Client: The target is a DUF192 domain-containing protein from Gemmatimonadota, possibly just one domain of it: MKLVTVTNRARGAQLGHRVEVADGFWTRLRGLLGRKGLDTGGGLLLTPCRGVHMMGMRFALDVLLLDGGRRVVGMYRDLAPGKRTRLHGEARHALELPAGTIERTGTREGDELTW

The starting binder is a 126-residue nanobody: EVQLQASGGGLVQAGGSLRLSCAASGRTLNIIAMAWFRQAPGKEREFVTAINWVWDITSYTDSVKGRFTISRDNAKNTVYLEMNSLKPEDTAVYYCATVRGGRYDEYTRESDFEYWGQGTQVTVSS

Modelled complex:
Amino acid sequence: MKLVTVTNRARGAQLGHRVEVADGFWTRLRGLLGRKGLDTGGGLLLTPCRGVHMMGMRFALDVLLLDGGRRVVGMYRDLAPGKRTRLHGEARHALELPAGTIERTGTREGDELTW
Amino acid sequence: EVQLQASGGGLVQAGGSLRLSCAASGRTLNIIAMAWFRQAPGKEREFVTAINWVWDITSYTDSVKGRFTISRDNAKNTVYLEMNSLKPEDTAVYYCATVRGGRYDEYTRESDFEYWGQGTQVTVSS
């Protein structure tokens, strides 16, 4: 399983340093399903992806939708179990992070991320 | 566990129509998408179409666009495949597939699906 560090270049802030990349068959299937939480510094990068849902999840997440240039085009703070994002037509990636990460890092729409 | 029952196959003349159905039973909570794949003799199983009802989107392989329509029953975990303008190359065993708790908007690869039906034969005579 691939791990990356995701940084918000616009804010000079690290979003996570043990972010799992879900671009394989079974990691795309499961995501964070079955877990009871996500540790600080962890996360899941879903690619390709234009939207995510929280059906069957046990905890809330912060979710960022990113375009092909890795710029934030959608933000969802504290997305609760059973909820979903809209589909963001220009998105290419979704980044799932511990709830509170967006606020802690000051991340905003248009920010460019790196990994 | 989830069980899938595919039905509605048969023999039909080229240019004809068939309607397949796939019903899910068992632990169906959090099923969010269903797909049809097909396997012709001597070939690998290939994606045909899928529907994701979290966002009400459908996907089709190019060779069936405009001829096939996937839909679902609003009250049940059942999907239908209306197949029109059938061609001999549509001859295959058609399998339905689903996933519980999937996270993506599109599910088009065989490995994206967890549960599989037994399949139903579609034969299109020339």

How does it sit?

Consultant: All structures and binding outcomes here are computed predictions, not measurements. Numbering is sequential along each chain, with no antibody scheme.

In the binder's CDR2 loop, Val54, Trp55 and Ile57 cover a patch around target His53 and Leu87. In CDR3, Gly102 hydrogen-bonds to that histidine through its backbone, while Arg103, Asp105 and Asp112 form salt bridges with target Glu96, Arg50 and Arg28, respectively. This is our template until a round of mutation improves on it.

Client: Which direction does affinity move with Arg100→Val, Arg103→Val and Asp105→Pro?

Consultant: Downward, by prediction, and no reliable pose emerges. Binder Arg100 has no steady contact, but the other two mutations remove the charges that pair with target Glu96 and Arg50. That is a plausible cause, though their effects can't be separated.

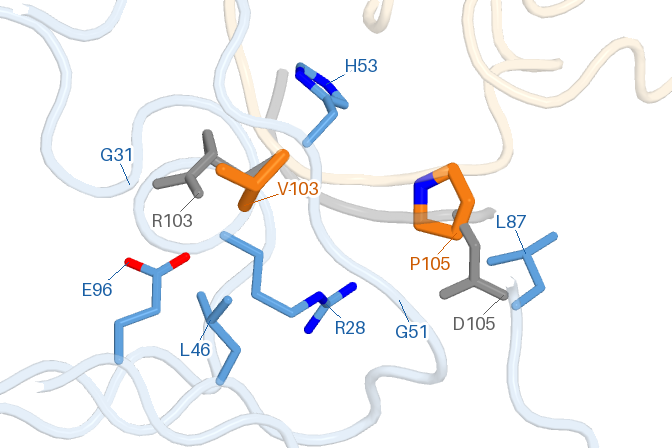
Arg103→Val and Asp105→Pro near target His53, Leu87 and Glu96, with old side chains gray, new ones orange and target residues blue. Dashes in these pictures mark polar contacts in a single prediction; only those that persist from model to model count as bonds in the text.

Client: Suppose someone swaps in Gly102→Asn. Is that an upgrade?

Consultant: No, a predicted downgrade. Glycine's backbone bonds to target His53, whereas the variant can't be placed with confidence. Asparagine may suit the local loop shape less well.

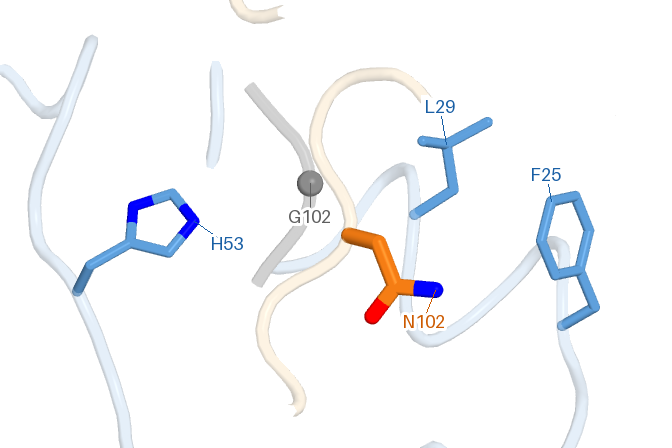
Gly102→Asn beside target Phe25, Leu29 and His53.

Client: Does a variant with Arg103→Gln, Tyr104→Gly and Glu114→Asp outperform the template?

Consultant: Yes, it outperforms in modelled binding and becomes the template. Gln103 trades the salt bridge with target Glu96 for a hydrogen bond, and also bonds to the backbone of target Leu32 and His53. Gly104 gives up tyrosine's contacts with target Ala22, Arg28 and Leu46, while Asp114 rests more fully against target Leu29. Losing the ring may let glutamine's amide, both a donor and an acceptor, settle against the target backbone, but no mutation earns the credit alone.

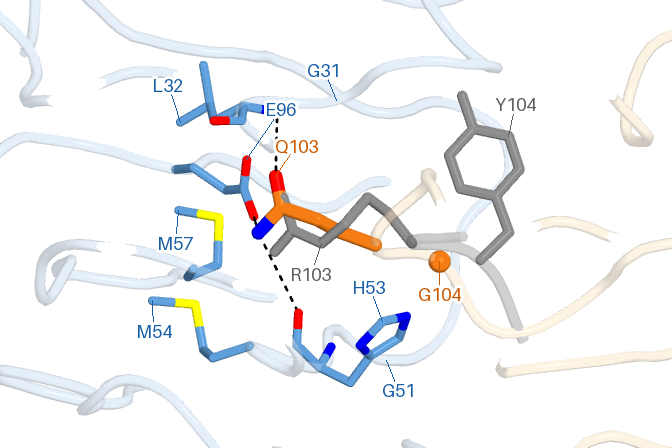
Arg103→Gln and Tyr104→Gly among target Leu32, His53 and Glu96.

Client: Any binding penalty from Gly101→Asp?

Consultant: Yes, a large predicted penalty, with no dependable pose. The glycine only grazes target Leu29 and Leu33. A short carboxylate near those leucines might shed water without finding a polar partner.

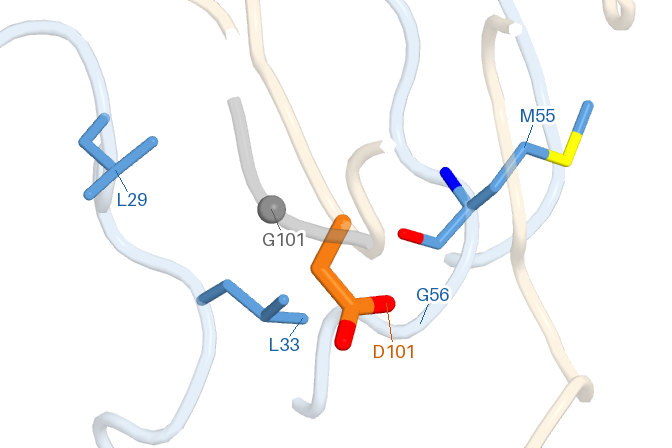
Gly101→Asp laid onto the template's pose, near target Leu29 and Leu33.

Client: Where does affinity go with Val54→Ile, Gly102→Leu and Asp105→Tyr?

Consultant: Sharply downward in the prediction, leaving the pose uncertain. In the template, Val54 touches target His53 and Arg84, Gly102 bonds to target Leu29 and His53, and Asp105 pairs with target Arg50. Tyrosine can't supply that salt bridge, and added bulk at any of the three could contribute.

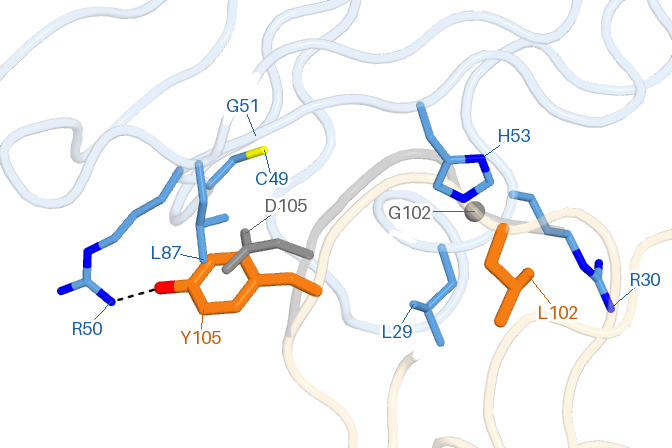
Asp105→Tyr and Gly102→Leu with target Leu29, Arg50 and His53.

Client: Would Val99→Ala be an upgrade?

Consultant: Yes, a computed upgrade, and it carries forward. Neither residue has a steady target contact at this stage, so direct contacts don't explain it. Binder Tyr107 does gain a hydrogen bond to target His53, suggesting that the smaller side chain lets CDR3 settle differently.

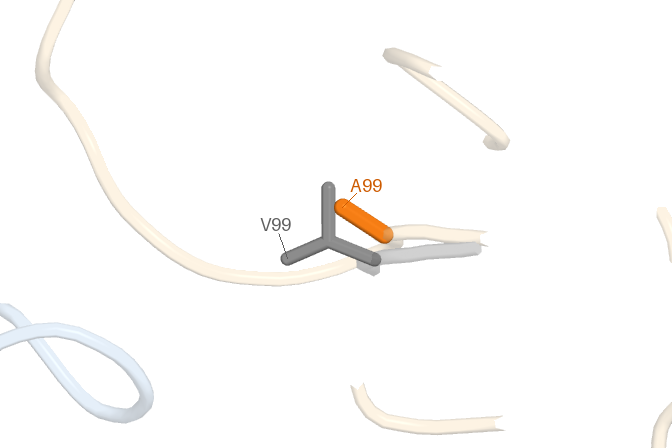
Val99→Ala, with no target residue close enough to draw.

Client: Does combining Gly101→Trp, Gly102→Ile and Asp105→Asn outperform this template?

Consultant: No, it is predicted to underperform badly, without a convincing pose. Two flexible glycines near target Leu29 become bulky, and asparagine keeps aspartate's size but lacks its charge for target Arg50. Either kind of change could be responsible.

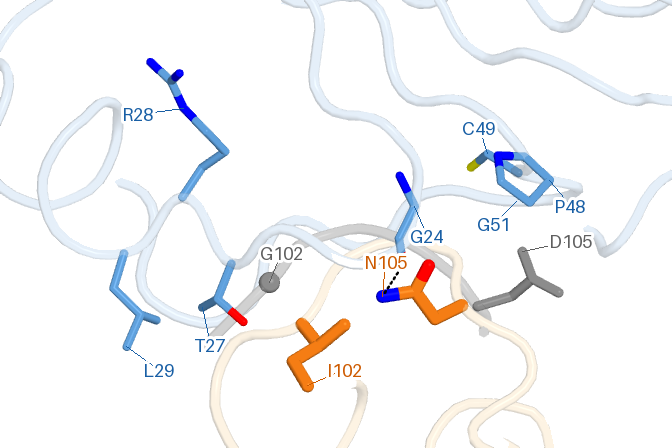
Asp105→Asn and Gly102→Ile near target Arg28, Leu29 and Pro48.

Client: Is there a penalty from Val54→Trp, Asp105→Trp and Tyr107→Ser?

Consultant: Yes, a heavy one is expected, and the placement is unresolved. Valine fits against target His53, Met55 and Arg84, where an indole may be too large. The variant also removes the side chains that pair with target Arg50 and hydrogen-bond to target His53.

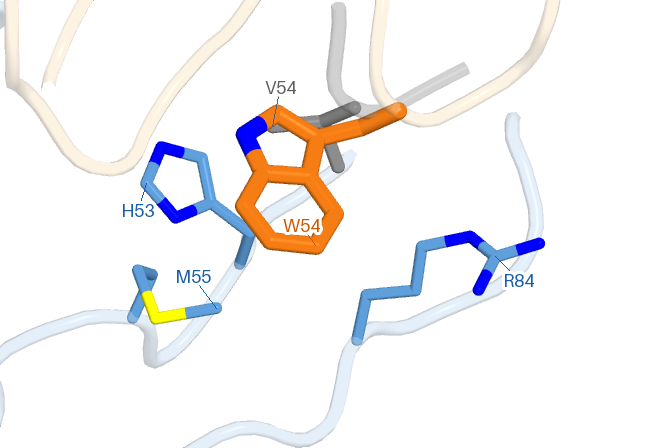
Val54→Trp beside target His53, Met55 and Arg84.

Client: Which way does affinity move with Ile32→Thr, Gly102→Lys and Ser111→Gly?

Consultant: Nowhere much; predicted affinity stays put, as does the template. Binder position 32 moves from target His53 to Met55, and position 111 leaves target Phe25. Lys102 keeps the backbone bond to target His53 despite sitting near the target's positive Arg28, so glycine isn't indispensable there. A new salt bridge from binder Asp114 to target Arg30 may offset contacts lost by binder Val54, Glu106 and Tyr107.

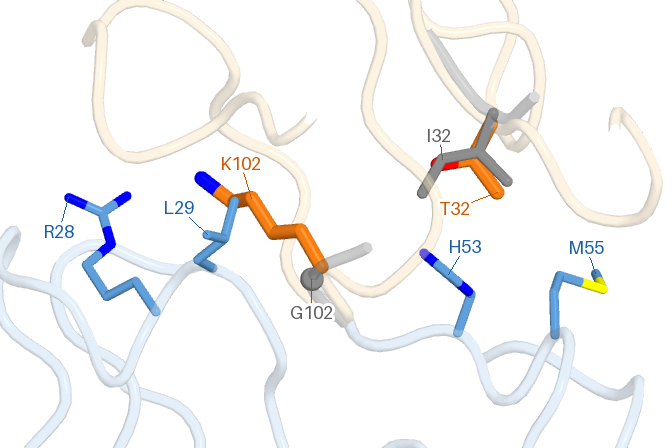
Gly102→Lys and Ile32→Thr with target Arg28, Leu29, His53 and Met55.

Client: Suppose we take Ile32→Ser, Asp105→Ile and Arg109→Val. An upgrade?

Consultant: No, a steep modelled downgrade, with no trustworthy pose. The template's Ile32 leans on target His53, its Arg109 bonds to the backbone of target Asp23, and its Asp105 pairs with target Arg50. Serine offers less packing surface, and the two hydrophobic replacements offer no polar groups, which may explain the loss.

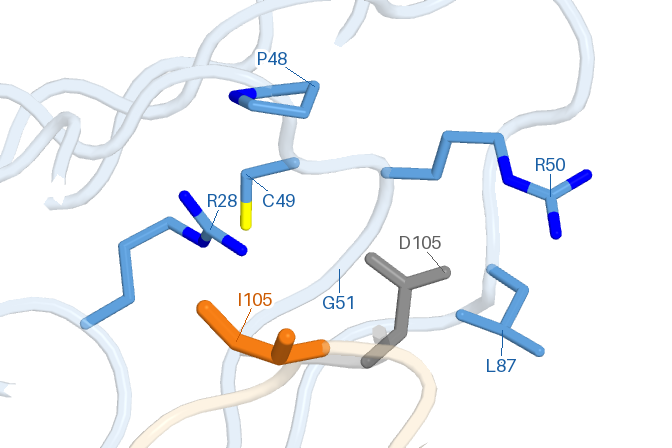
Asp105→Ile near target Pro48, Arg50 and Leu87.

Client: Does the Val54→Trp, Trp55→Leu and Gly102→Val variant beat the template?

Consultant: No, computed binding falls far short, and no clear pose appears. Binder Trp55 spreads across target Gly51, Val52, His53, Arg84 and Leu87 and bonds to the backbone of target Thr85. Leucine probably can't replace that broad ring, though the extra bulk at binder positions 54 and 102 may also matter.

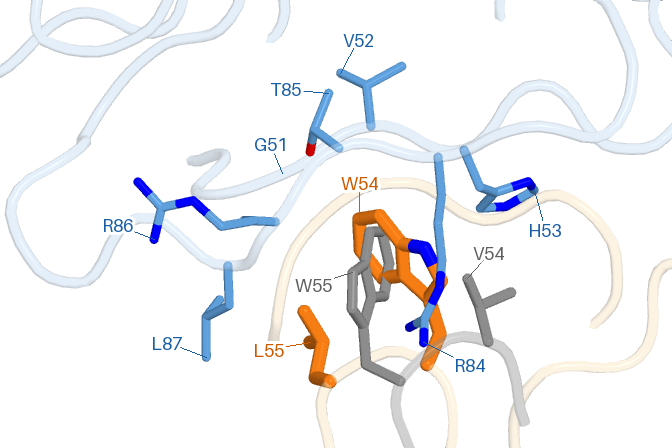
Val54→Trp and Trp55→Leu among target His53, Arg84, Thr85 and Leu87.

Client: Any penalty from Gly101→Arg, Glu106→Ile and Phe113→Tyr?

Consultant: None; it's a predicted bonus, and all three join the template. Ile106 exchanges a backbone bond to target Arg28 for hydrophobic packing against target Pro48. Binder Arg109 also escapes the like charge of target Arg28. These changes may outweigh binder Arg101 approaching target Arg30 and binder Tyr107 losing its hydrogen bond. The new Tyr113 has no steady contact, and individual contributions remain unknown.

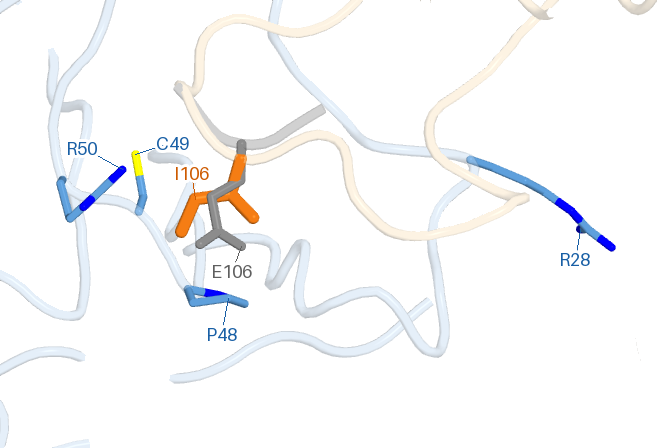
Glu106→Ile beside target Arg28, Pro48, Cys49 and Arg50.

Client: Which direction does Ile57→Thr take affinity?

Consultant: Neither; it is modelled as about level, so the template keeps isoleucine. Threonine only brushes target Leu87, where isoleucine packs. Elsewhere, binder Val54 loses target Met55 while binder Asp112 gains a backbone bond to target Arg30. The packing at position 57 seems dispensable.

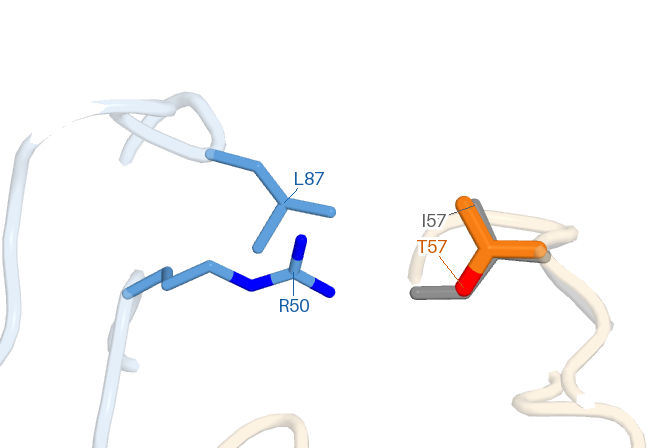
Ile57→Thr near target Arg50 and Leu87.

Client: Would swapping in Trp55→Tyr, Gly102→Phe and Gln103→Tyr be an upgrade?

Consultant: No, a major predicted downgrade, lacking a reliable pose. The template's Gln103 bonds to target Glu96 and the backbone of target Arg30, Leu32 and His53. Adjacent aromatic rings may disrupt that network, while tyrosine at binder position 55 offers less surface than tryptophan.

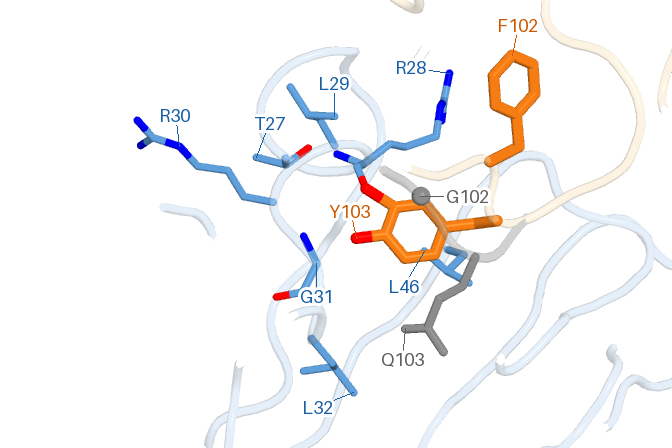
Gln103→Tyr and Gly102→Phe near target Leu29, Arg30, Gly31 and Leu32.

Client: Does a variant with Trp55→Phe, Ile57→Thr and Arg101→His outperform the template?

Consultant: No, it underperforms in the prediction. Phe55 touches the same five target residues but, lacking the indole NH, loses the bond to target Thr85. Thr57 again loosens from target Leu87, and His101 merely skims target Leu29 and Leu33. Since Ile57→Thr alone is neutral, the lost bond is a reasonable suspect, though the histidine could contribute.

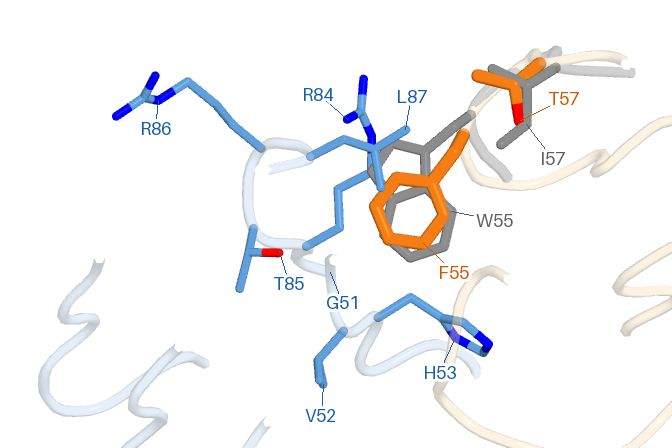
Trp55→Phe and Ile57→Thr with target His53, Thr85 and Leu87.

Client: Any binding penalty from Val54→Ile, Gly104→Leu and Ser111→Ala?

Consultant: Yes, a large computed penalty, and the pose shifts. Ile54 keeps valine's contacts, Ala111 gains packing against target Phe25 and Trp26, and CDR1 reaches target Met55. But Leu104 leaves glycine's spot beside target Gly51 and His53, and binder Gln103 loses bonds to target Leu32, His53 and Glu96. Leucine's bulk may dislodge the loop, and the new packing apparently can't compensate.

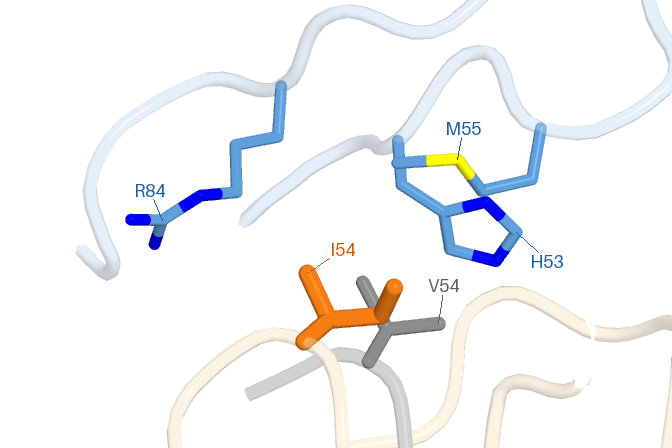
Val54→Ile beside target His53, Met55 and Arg84.

Client: Which design comes out best overall?

Consultant: The one carrying Val99→Ala, Gly101→Arg, Arg103→Gln, Tyr104→Gly, Glu106→Ile, Phe113→Tyr and Glu114→Asp: EVQLQASGGGLVQAGGSLRLSCAASGRTLNIIAMAWFRQAPGKEREFVTAINWVWDITSYTDSVKGRFTISRDNAKNTVYLEMNSLKPEDTAVYYCATARRGQGDIYTRESDYDYWGQGTQVTVSS

Its predicted binding is far better than the starting design's, with moderate confidence in the interface.

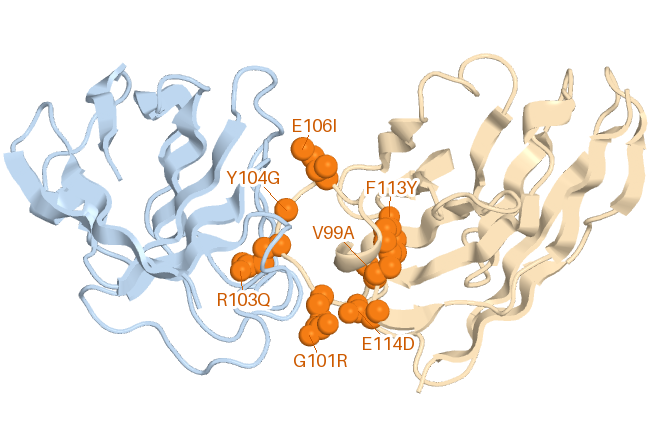
The whole final complex, with the target pale blue, the binder pale orange and side chains that differ from the start as orange spheres.

Client: So what does this target want from a binder?

Consultant: The predictions favor two anchors. In CDR2, they favor compact Val54 against target His53, Met55 and Arg84, alongside Trp55, which combines broad packing with a bond to target Thr85. Binder position 57 accepts isoleucine or threonine.

In CDR3, they favor a backbone bond from position 102 to target His53, Gln103 bonding to the target's backbone and Glu96, tiny Gly104 next door, and negative Asp105 facing target Arg50. Every variant replacing that aspartate fares worse, though always with other mutations present. Small Ala99 helps, apparently indirectly, and hydrophobic Ile106 against target Pro48 belongs to a favored combination.

The predictions disfavor aspartate at binder position 101 and asparagine at 102, although arginine and lysine, respectively, are tolerated in combinations. On evidence from grouped mutations only, they also discourage tryptophan at 54, smaller replacements for Trp55, and hydrophobic bulk at 102 through 105. Above all, they favor preserving the CDR3 hydrogen bonds over adding packing at their expense.